# A helical minibinder against a Corynebacterium DUF4411 protein

The starting design was a 75-residue minibinder that laid its first and third helices against a mostly helical surface of its target, a DUF4411 family protein from Corynebacterium.

Target sequence: MTRYFIDSNIVINAVRVYPRDVFPSYWDSFENFVTAKTFFFHDTVQEELERRQDFVSEWFQDFVPHDQILHVNNAEVESYRLLSTWVAFEREPQFEEAAIQEFLNDAADSWLVASAHARELSIITDEKSQPRRVNRVKLPDAAAALGVHCSTYLDFLRSQGICY

Starting binder sequence: DEPLRARIKWKLIIIRDLLKELEDPDAFMRELRRLERAAADPNVDLEELSKQVMKLMMEVVPEVRKARRERAARA

Here is the predicted structure of the unmutated complex.
């Protein structure tokens, strides 16, 4: 069974787009994948979500089991070095310095990609690839640089045969 | 605190490796050593330290780009 890191925006957008009072089955299935150990969260995603003063923060704290939150470890350091080298020095066209800074300044995306690479996880993100863009690093482009598979949430649902 | 301190220490290791590519790293090395000492201090403000580490990294990046271009031109 493929295991996935969840990009923060999957949760943030789900609260906005699929409110539980209208879409209870969306949340039931999402939560089932978490408890079934298919969906994981990196601790930098936890930090990002828990800084919020809203329902996203409350849901994350109340629902997500501790063992589904994965922490920075030594195996991630080499992956983070590879990613840092790619973004700063190897990508063509070259990223602007502001984009490098934004990506590496503890943005959850950079650690999510590095950790997914080190742990052999896929990533669920709805972010769009922009392989020629120089003023912002897109998560799926960074993941592809390290050979990390990305899926949209819709494509994940299709792969599981889930209908609402 | 411990996850942020660990991420700071990993970035410091990366910066140290980058400085090996420079012919004159001395000013950067002095700042790096200061930040490494701060990362070991249990009382340090880790959010502020993280910002200082990132500032150093972004000062080093263009110098490493320059050094890599100069080596490529001589090859």
């Amino acid at each position: 069974m493929t295991r996935y890191f969840i990009d923060s925006n999957i949760v943030i957008n789900a609260v906005r787009v699929y409110p539980r009072d209208v879409f209870p089955s969306y949340w039931d299935s999402f939560e089932n994948f978490v408890t079934a150990k298919t969906f994981f969260f990196h601790d930098t995603v936890q930090e990002e979500l828990e800084r919020r003063q809203d329902f996203v923060s409350e849901w994350f704290q109340d629902f997500v089991p501790h063992d589904q939150i994965l922490h920075v470890n030594n195996a991630e350091v080499e992956s983070y070095r590879l990613l840092s080298t790619w973004v700063a020095f190897e990508r063509e066209p070259q990223f602007e310095e502001a984009a490098i800074q934004e990506f590496l300044n503890d943005a959850a995306d950079s650690w999510l990609v590095a950790s997914a690479h080190a742990r052999e996880l896929s990533i669920i993100t709805d972010e769009k690839s922009q392989p020629r863009r120089v003023n912002r690093v897109k998560l799926p482009d960074a993941a592809a640089a390290l050979g990390v598979h990305c899926s949209t949430y819709l494509d994940f649902l299709r792969s599981q045969g889930i209908c609402y | 605190d411990e996850p942020l301190r660990a991420r700071i220490k990993w970035k410091l290791i990366i910066i140290r490796d980058l400085l090996k590519e420079l012919e004159d790293p001395d000013a950067f090395m002095r700042e790096l050593r200061r930040l490494e000492r701060a990362a070991a201090d249990p009382n340090v403000d880790l959010e502020e330290l993280s910002k200082q580490v990132m500032k150093l990294m972004m000062e080093v990046v263009p110098e490493v780009r320059k050094a890599r271009r100069e080596r490529a031109a001589r090859a």

Helix 1 ran from an acidic patch on the target (Asp43, Glu47 and Asp106) past Trp111, Val77 and Tyr80 to Phe89. Helix 3 covered the target's Glu97 to Asp106 stretch and also reached Phe89.

All structures and binding outcomes here were computed, with no experimental measurements behind them. Each variant was made from, and compared with, the best design so far, called the parent.

## Arg7→Phe

Arg7, on binder helix 1, formed salt bridges with the target's Asp43, Glu47 and Asp106 and lay against Thr44, Val72 and Trp111. Arg7→Phe gave a far worse predicted binder and was dropped. The variant could not be placed reliably on the target, so its contacts were unknown. A wholly nonpolar ring was probably a poor neighbor for the clustered carboxylates.

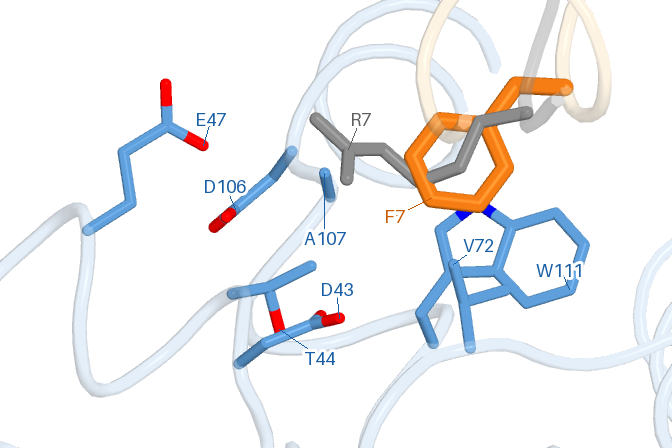
Arg7→Phe, with the old side chain in gray, the new one in orange and target residues, including Asp43, Glu47 and Asp106, in blue. Throughout, dashed lines are the polar contacts of just the one model drawn; the description keeps to bonds found in a majority of the models.

## Arg65→Leu

On binder helix 3, Arg65 hydrogen-bonded to the target's Gln94 and to the backbone of Ala88 and Phe95, while resting on Phe89 and Gln94. Between Arg65→Leu and the parent, a large predicted advantage went to the parent. Leucine retained only the Phe89 contact. Its side chain cannot donate hydrogen bonds, which likely left the target's loop unanchored.

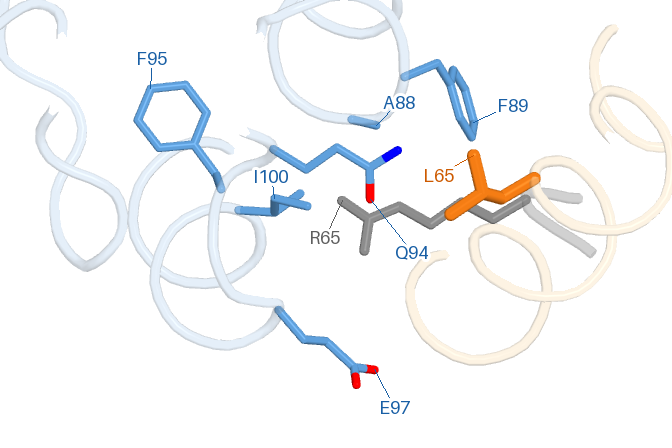
Arg65→Leu beside target residues Ala88, Phe89, Gln94 and Phe95.

## Ala6→Ile and Ile14→Val

In binder helix 1, Ala6 had no lasting target contact, while Ile14 sat against the target's Tyr80 and Arg81. The complex bearing Ala6→Ile and Ile14→Val was predicted to be tighter, and this variant became the parent.

Ile6 reached the target's Val72, and Val14 kept the old partners. Elsewhere, binder Met57 met target Leu104, and binder Ser50 lost its hydrogen bond to target Asp106. The added hydrophobic contact may have helped, but neither substitution was tested alone.

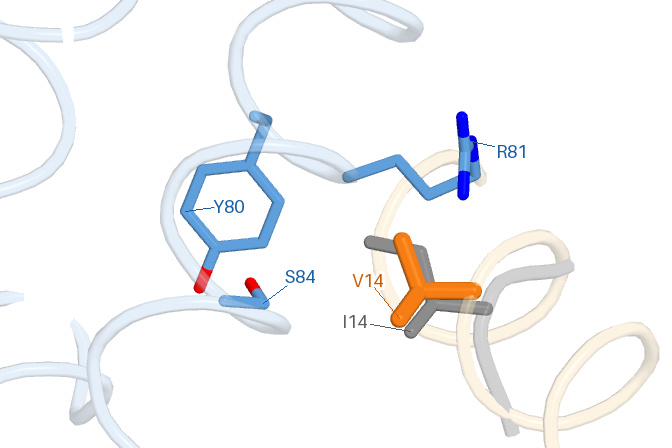
Ile14→Val beside target residues Tyr80, Arg81 and Ser84.

## Arg37→Lys

Arg37 lay on binder helix 2, without a persistent partner on the target. Carrying Arg37→Lys, the binder was expected to attach about as firmly, and the parent was retained. Lysine stayed out of the interface too, so exchanging these positive side chains presumably mattered little.

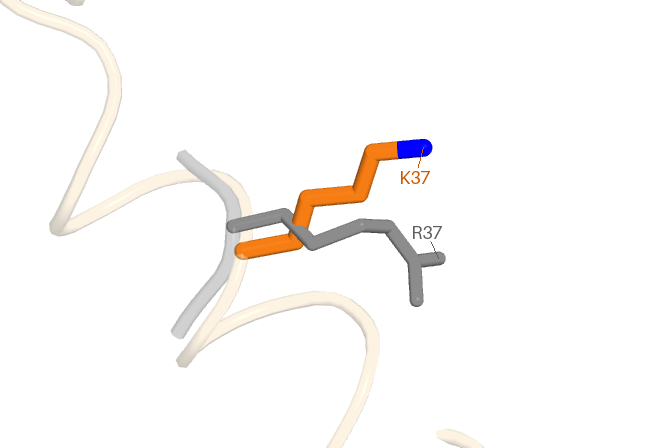
Arg37→Lys, with no target residue near enough to be shown.

## Pro3→Asn

Pro3, near the start of binder helix 1, only grazed the target's Asp43, Glu47 and Val72. Pro3→Asn brought no appreciable change in predicted binding and was not kept. Asparagine settled against Asp43 and hydrogen-bonded to it and to target His71, while binder Met57 left target Leu104. The new bonds may have done little more than replace bonds to water.

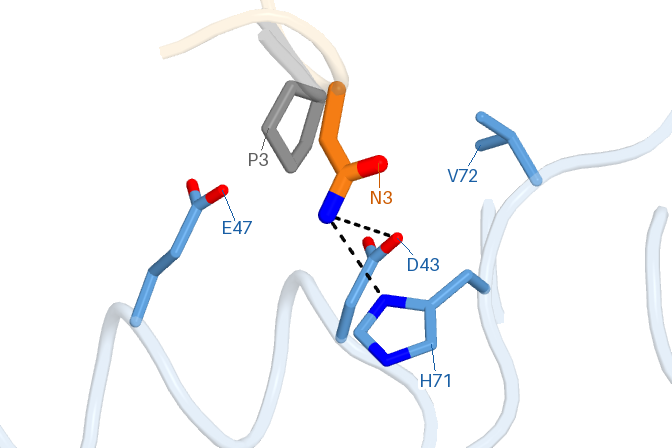
Pro3→Asn near target residues Asp43, Glu47, His71 and Val72.

## Met58→Ser

Met58, on binder helix 3, lay across the target's Glu97, Ile100 and Gln101. Against Met58→Ser, the parent held the predicted advantage and stayed.

Serine reached only Gln101. The binder's Arg7 and Lys11 lost their salt bridges to target Asp106, and Lys11 its hydrogen bond to the target's Leu104 backbone. New contacts from binder Met54 and Met57 to target Asn105, and from binder Arg65 to target Glu97, apparently did not compensate. Losing the long nonpolar side chain probably loosened the packing and shifted the binder.

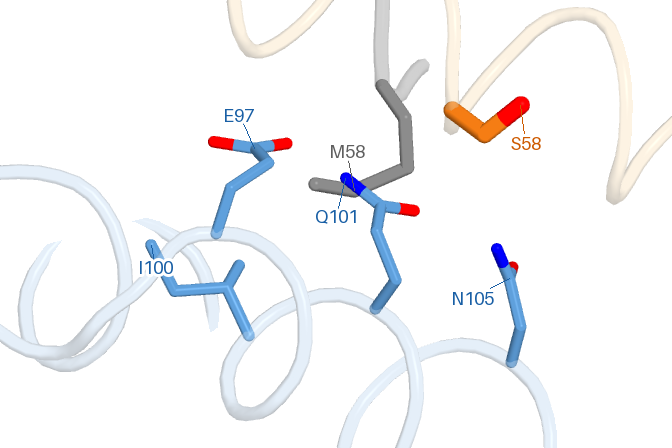
Met58→Ser with target residues Glu97, Ile100, Gln101 and Asn105.

## Leu4→Ile

Leu4, on binder helix 1, just brushed the target's Asp106. The complex bearing Leu4→Ile was modelled as about as tight as before, so the parent remained. Isoleucine brushed Asp106 too, and binder Met57 lost contact with target Leu104. Side-chain branching seemed unimportant at this edge of the site.

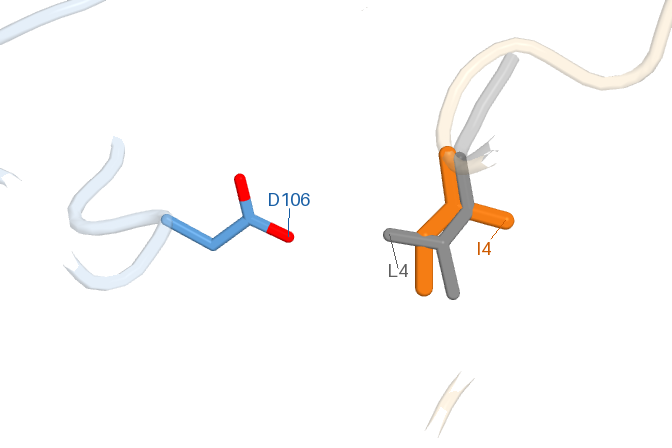
Leu4→Ile next to the target's Asp106.

## Ile13→Val

Ile13, on binder helix 1, leaned on the target's Val77. With Ile13→Val, the binder was predicted to hold on with similar firmness, and the substitution was not adopted. The shorter valine had no consistent target contact, suggesting that this touch on Val77 contributed little.

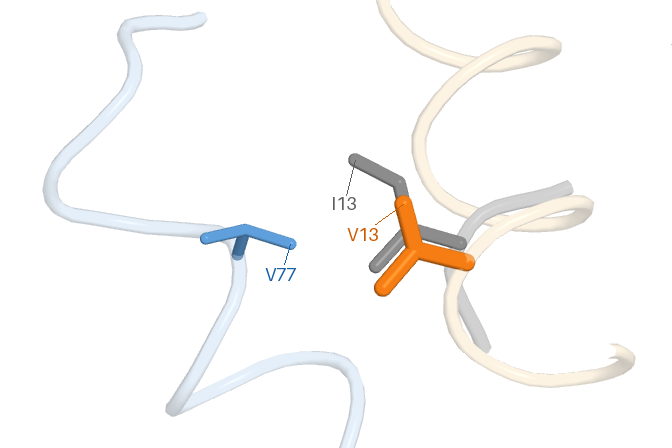
Ile13→Val next to the target's Val77.

## Ser50→Thr

In this parent, Ser50 of helix 3 made only glancing contact with the target's Asp106. Ser50→Thr left predicted binding essentially unchanged and was set aside. Threonine skimmed target Asn105, and binder Lys11 lost its hydrogen bond to the target's Leu104 backbone. Either small hydroxyl side chain appeared acceptable here.

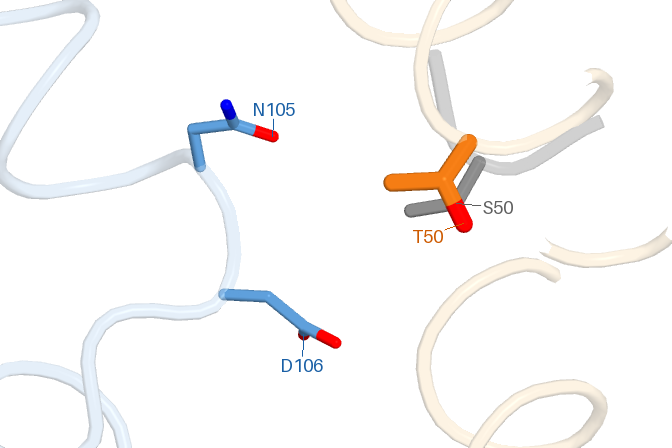
Ser50→Thr near target residues Asn105 and Asp106.

## Trp10→Ala

Trp10, on binder helix 1, pressed against the target's Asn74, Val77 and Trp111. Between Trp10→Ala and the parent, the predicted advantage went to the variant, which became the new parent. Alanine still touched Val77 and Trp111 but gave up Asn74. The bulky indole may have crowded a spot where a methyl group sufficed, a reminder that more contact need not mean a better fit.

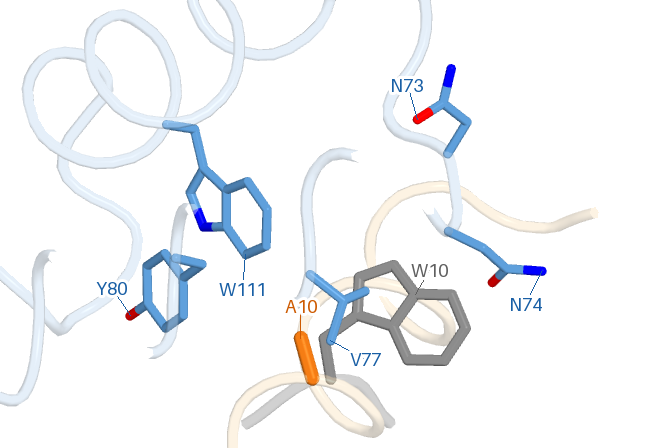
Trp10→Ala among target residues Asn74, Val77, Tyr80 and Trp111.

## Met54→Leu

Met54, on binder helix 3, rested on the target's Gln101, Leu104 and Asn105. The complex bearing Met54→Leu was computed to be about equally tight, leaving the parent in place. Leucine kept the same partners, although binder Val14 lost target Tyr80. A hydrophobic side chain of similar size could apparently do the same job.

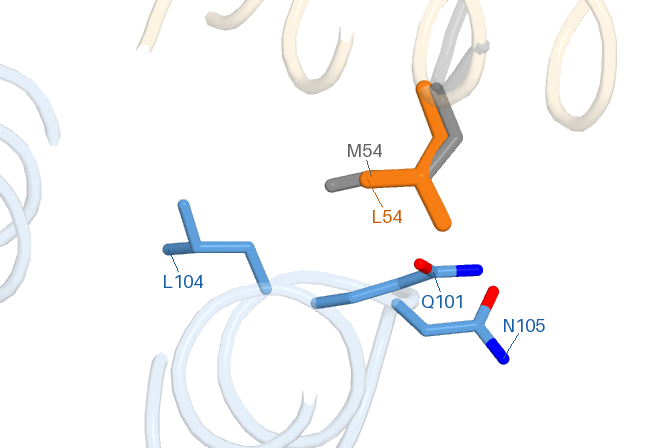
Met54→Leu against target residues Gln101, Leu104 and Asn105.

## Ala10→Lys

The parent's Ala10 sat against the target's Val77 and Trp111. Carrying Ala10→Lys, the binder was expected to attach far less firmly, so alanine stayed.

Lysine kept those partners, reached the target's Val72 and Asn73, and hydrogen-bonded to Asn74 and the Asn73 backbone. Binder Ile13 gained target Val77, but binder Val14 lost target Tyr80 and Ser84, and binder Pro62 lost target Glu97. Like tryptophan, lysine was probably too large, and it also brought a charge to a nonpolar patch.

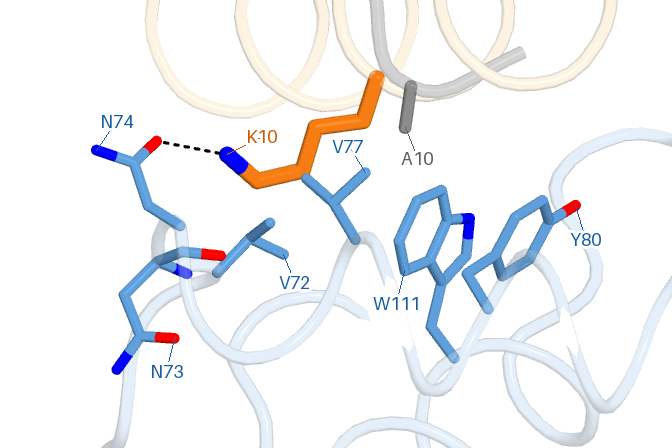
Ala10→Lys among target residues Val72, Asn73, Asn74, Val77 and Trp111.

## Arg7→His

The binder's Arg7 now formed salt bridges with the target's Glu47 and Asp106 and touched Thr44, Val72 and Trp111. Arg7→His produced no real change in predicted binding, and arginine was retained.

Histidine kept only Val72 and Trp111. Binder Lys11 also lost its salt bridge to target Asp106, and binder Val14 its contact with target Tyr80. The salt bridges thus seemed dispensable in this parent. Histidine's polarity may have suited the acidic patch better than phenylalanine did, though the two were tested in different parents.

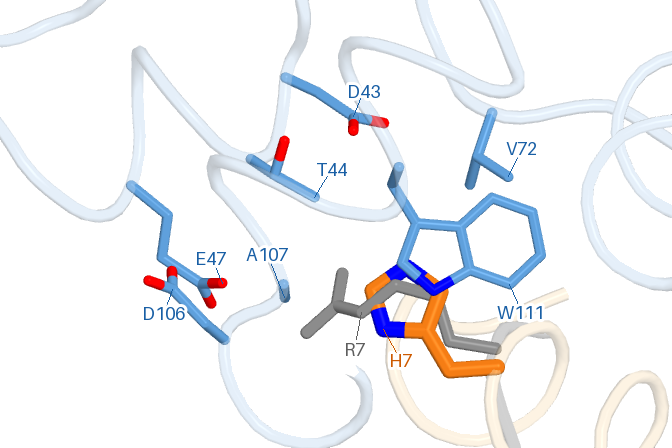
Arg7→His with target residues Asp43, Glu47, Val72, Asp106 and Trp111.

## Asp17→Leu

Asp17, on binder helix 1, formed a salt bridge with the target's Arg81. Asp17→Leu against the parent was a predicted tie, and the parent stayed. Leucine lay along Arg81, while binder Val14 lost target Tyr80. Nonpolar contact with the arginine may have roughly made up for the missing charge pair.

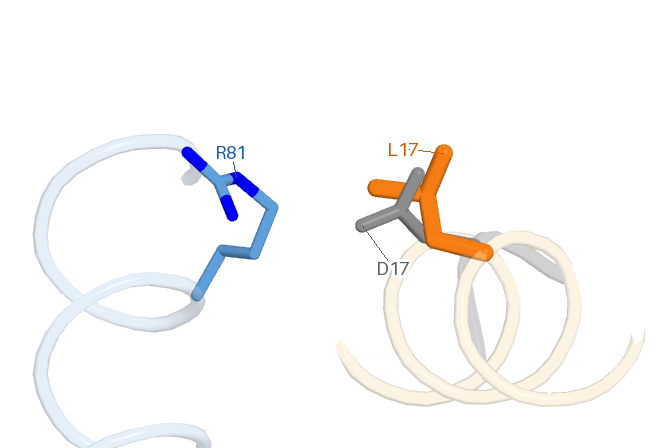
Asp17→Leu next to the target's Arg81.

## Leu18→Trp

Leu18, on binder helix 1, touched only the target's Phe89. The complex bearing Leu18→Trp was predicted to be tighter, and the substitution was carried forward.

Tryptophan spread over the target's Ser84, Thr85, Ala88 and Phe89 and hydrogen-bonded to Thr85. The binder's Ile13 and Asp17 gained packing against target Val77 and Arg81, respectively, while binder Val61 lost target Ala88. The indole likely covered surface that leucine had left open, with its NH offering a polar partner for the threonine.

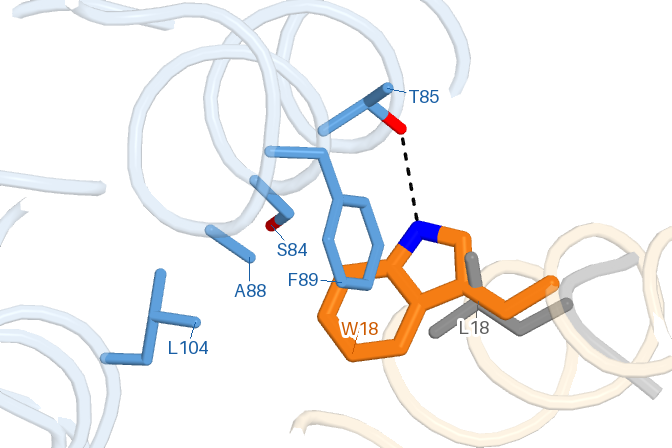
Leu18→Trp against target residues Ser84, Thr85, Ala88 and Phe89.

## Pro3→Tyr and Lys11→Val

In binder helix 1, Pro3 lightly touched the target's Asp43, Glu47 and Val72. Binder Lys11 lay on the target's Tyr80, hydrogen-bonded to its Leu104 backbone and formed a salt bridge with its Asp106. Carrying Pro3→Tyr and Lys11→Val, the binder was predicted to attach with about equal firmness, and neither was kept.

Tyr3 rested on target His71 and Val72, while Val11 retained only Tyr80. Binder Val14 lost target Ser84, and binder Ser50 a hydrogen bond to target Asp106. A gain may have offset a loss, or both substitutions may have been neutral.

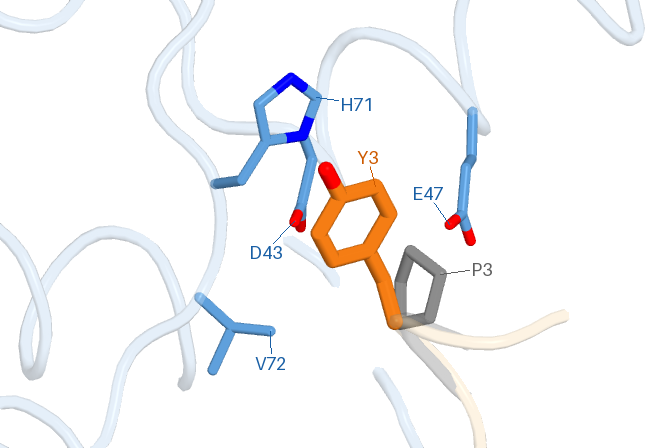
Pro3→Tyr near target residues Asp43, Glu47, His71 and Val72.

## The best design

The top-ranked design carried Ala6→Ile, Trp10→Ala, Ile14→Val and Leu18→Trp, and was predicted to bind far better than the start.

Final binder sequence: DEPLRIRIKAKLIVIRDWLKELEDPDAFMRELRRLERAAADPNVDLEELSKQVMKLMMEVVPEVRKARRERAARA

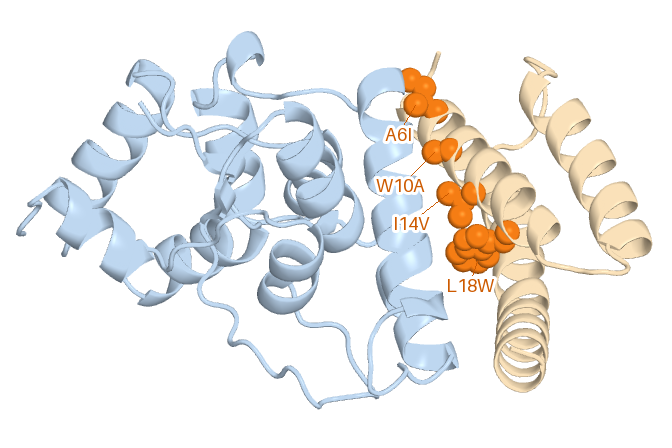
The whole final complex, with the target in pale blue, the binder in pale orange and side chains that differ from the start as orange spheres.

## What this target wants from a binder

On binder helix 1, the predictions favored a small residue at position 10, facing the target's Val77 and Trp111, and tryptophan at 18, covering its Ser84 to Phe89 surface. Binder position 7 accepted arginine or histidine, both polar, beside the acidic patch. Ile6 and Val14 were favored as a pair.

On binder helix 3, the predictions favored a long hydrophobic side chain at 58, against the target's Ile100, and arginine at 65 to hydrogen-bond with the target's backbone. Methionine and leucine served about equally at 54. The single substitutions tried at binder positions 3, 4, 13, 17, 37 and 50 made little predicted difference.

The largest predicted penalties came from phenylalanine at 7, lysine at 10 and leucine at 65, with a smaller one from serine at 58. Tryptophan at 10 was also less favored than alanine, so the same side chain that suited the binder's position 18 was best avoided there.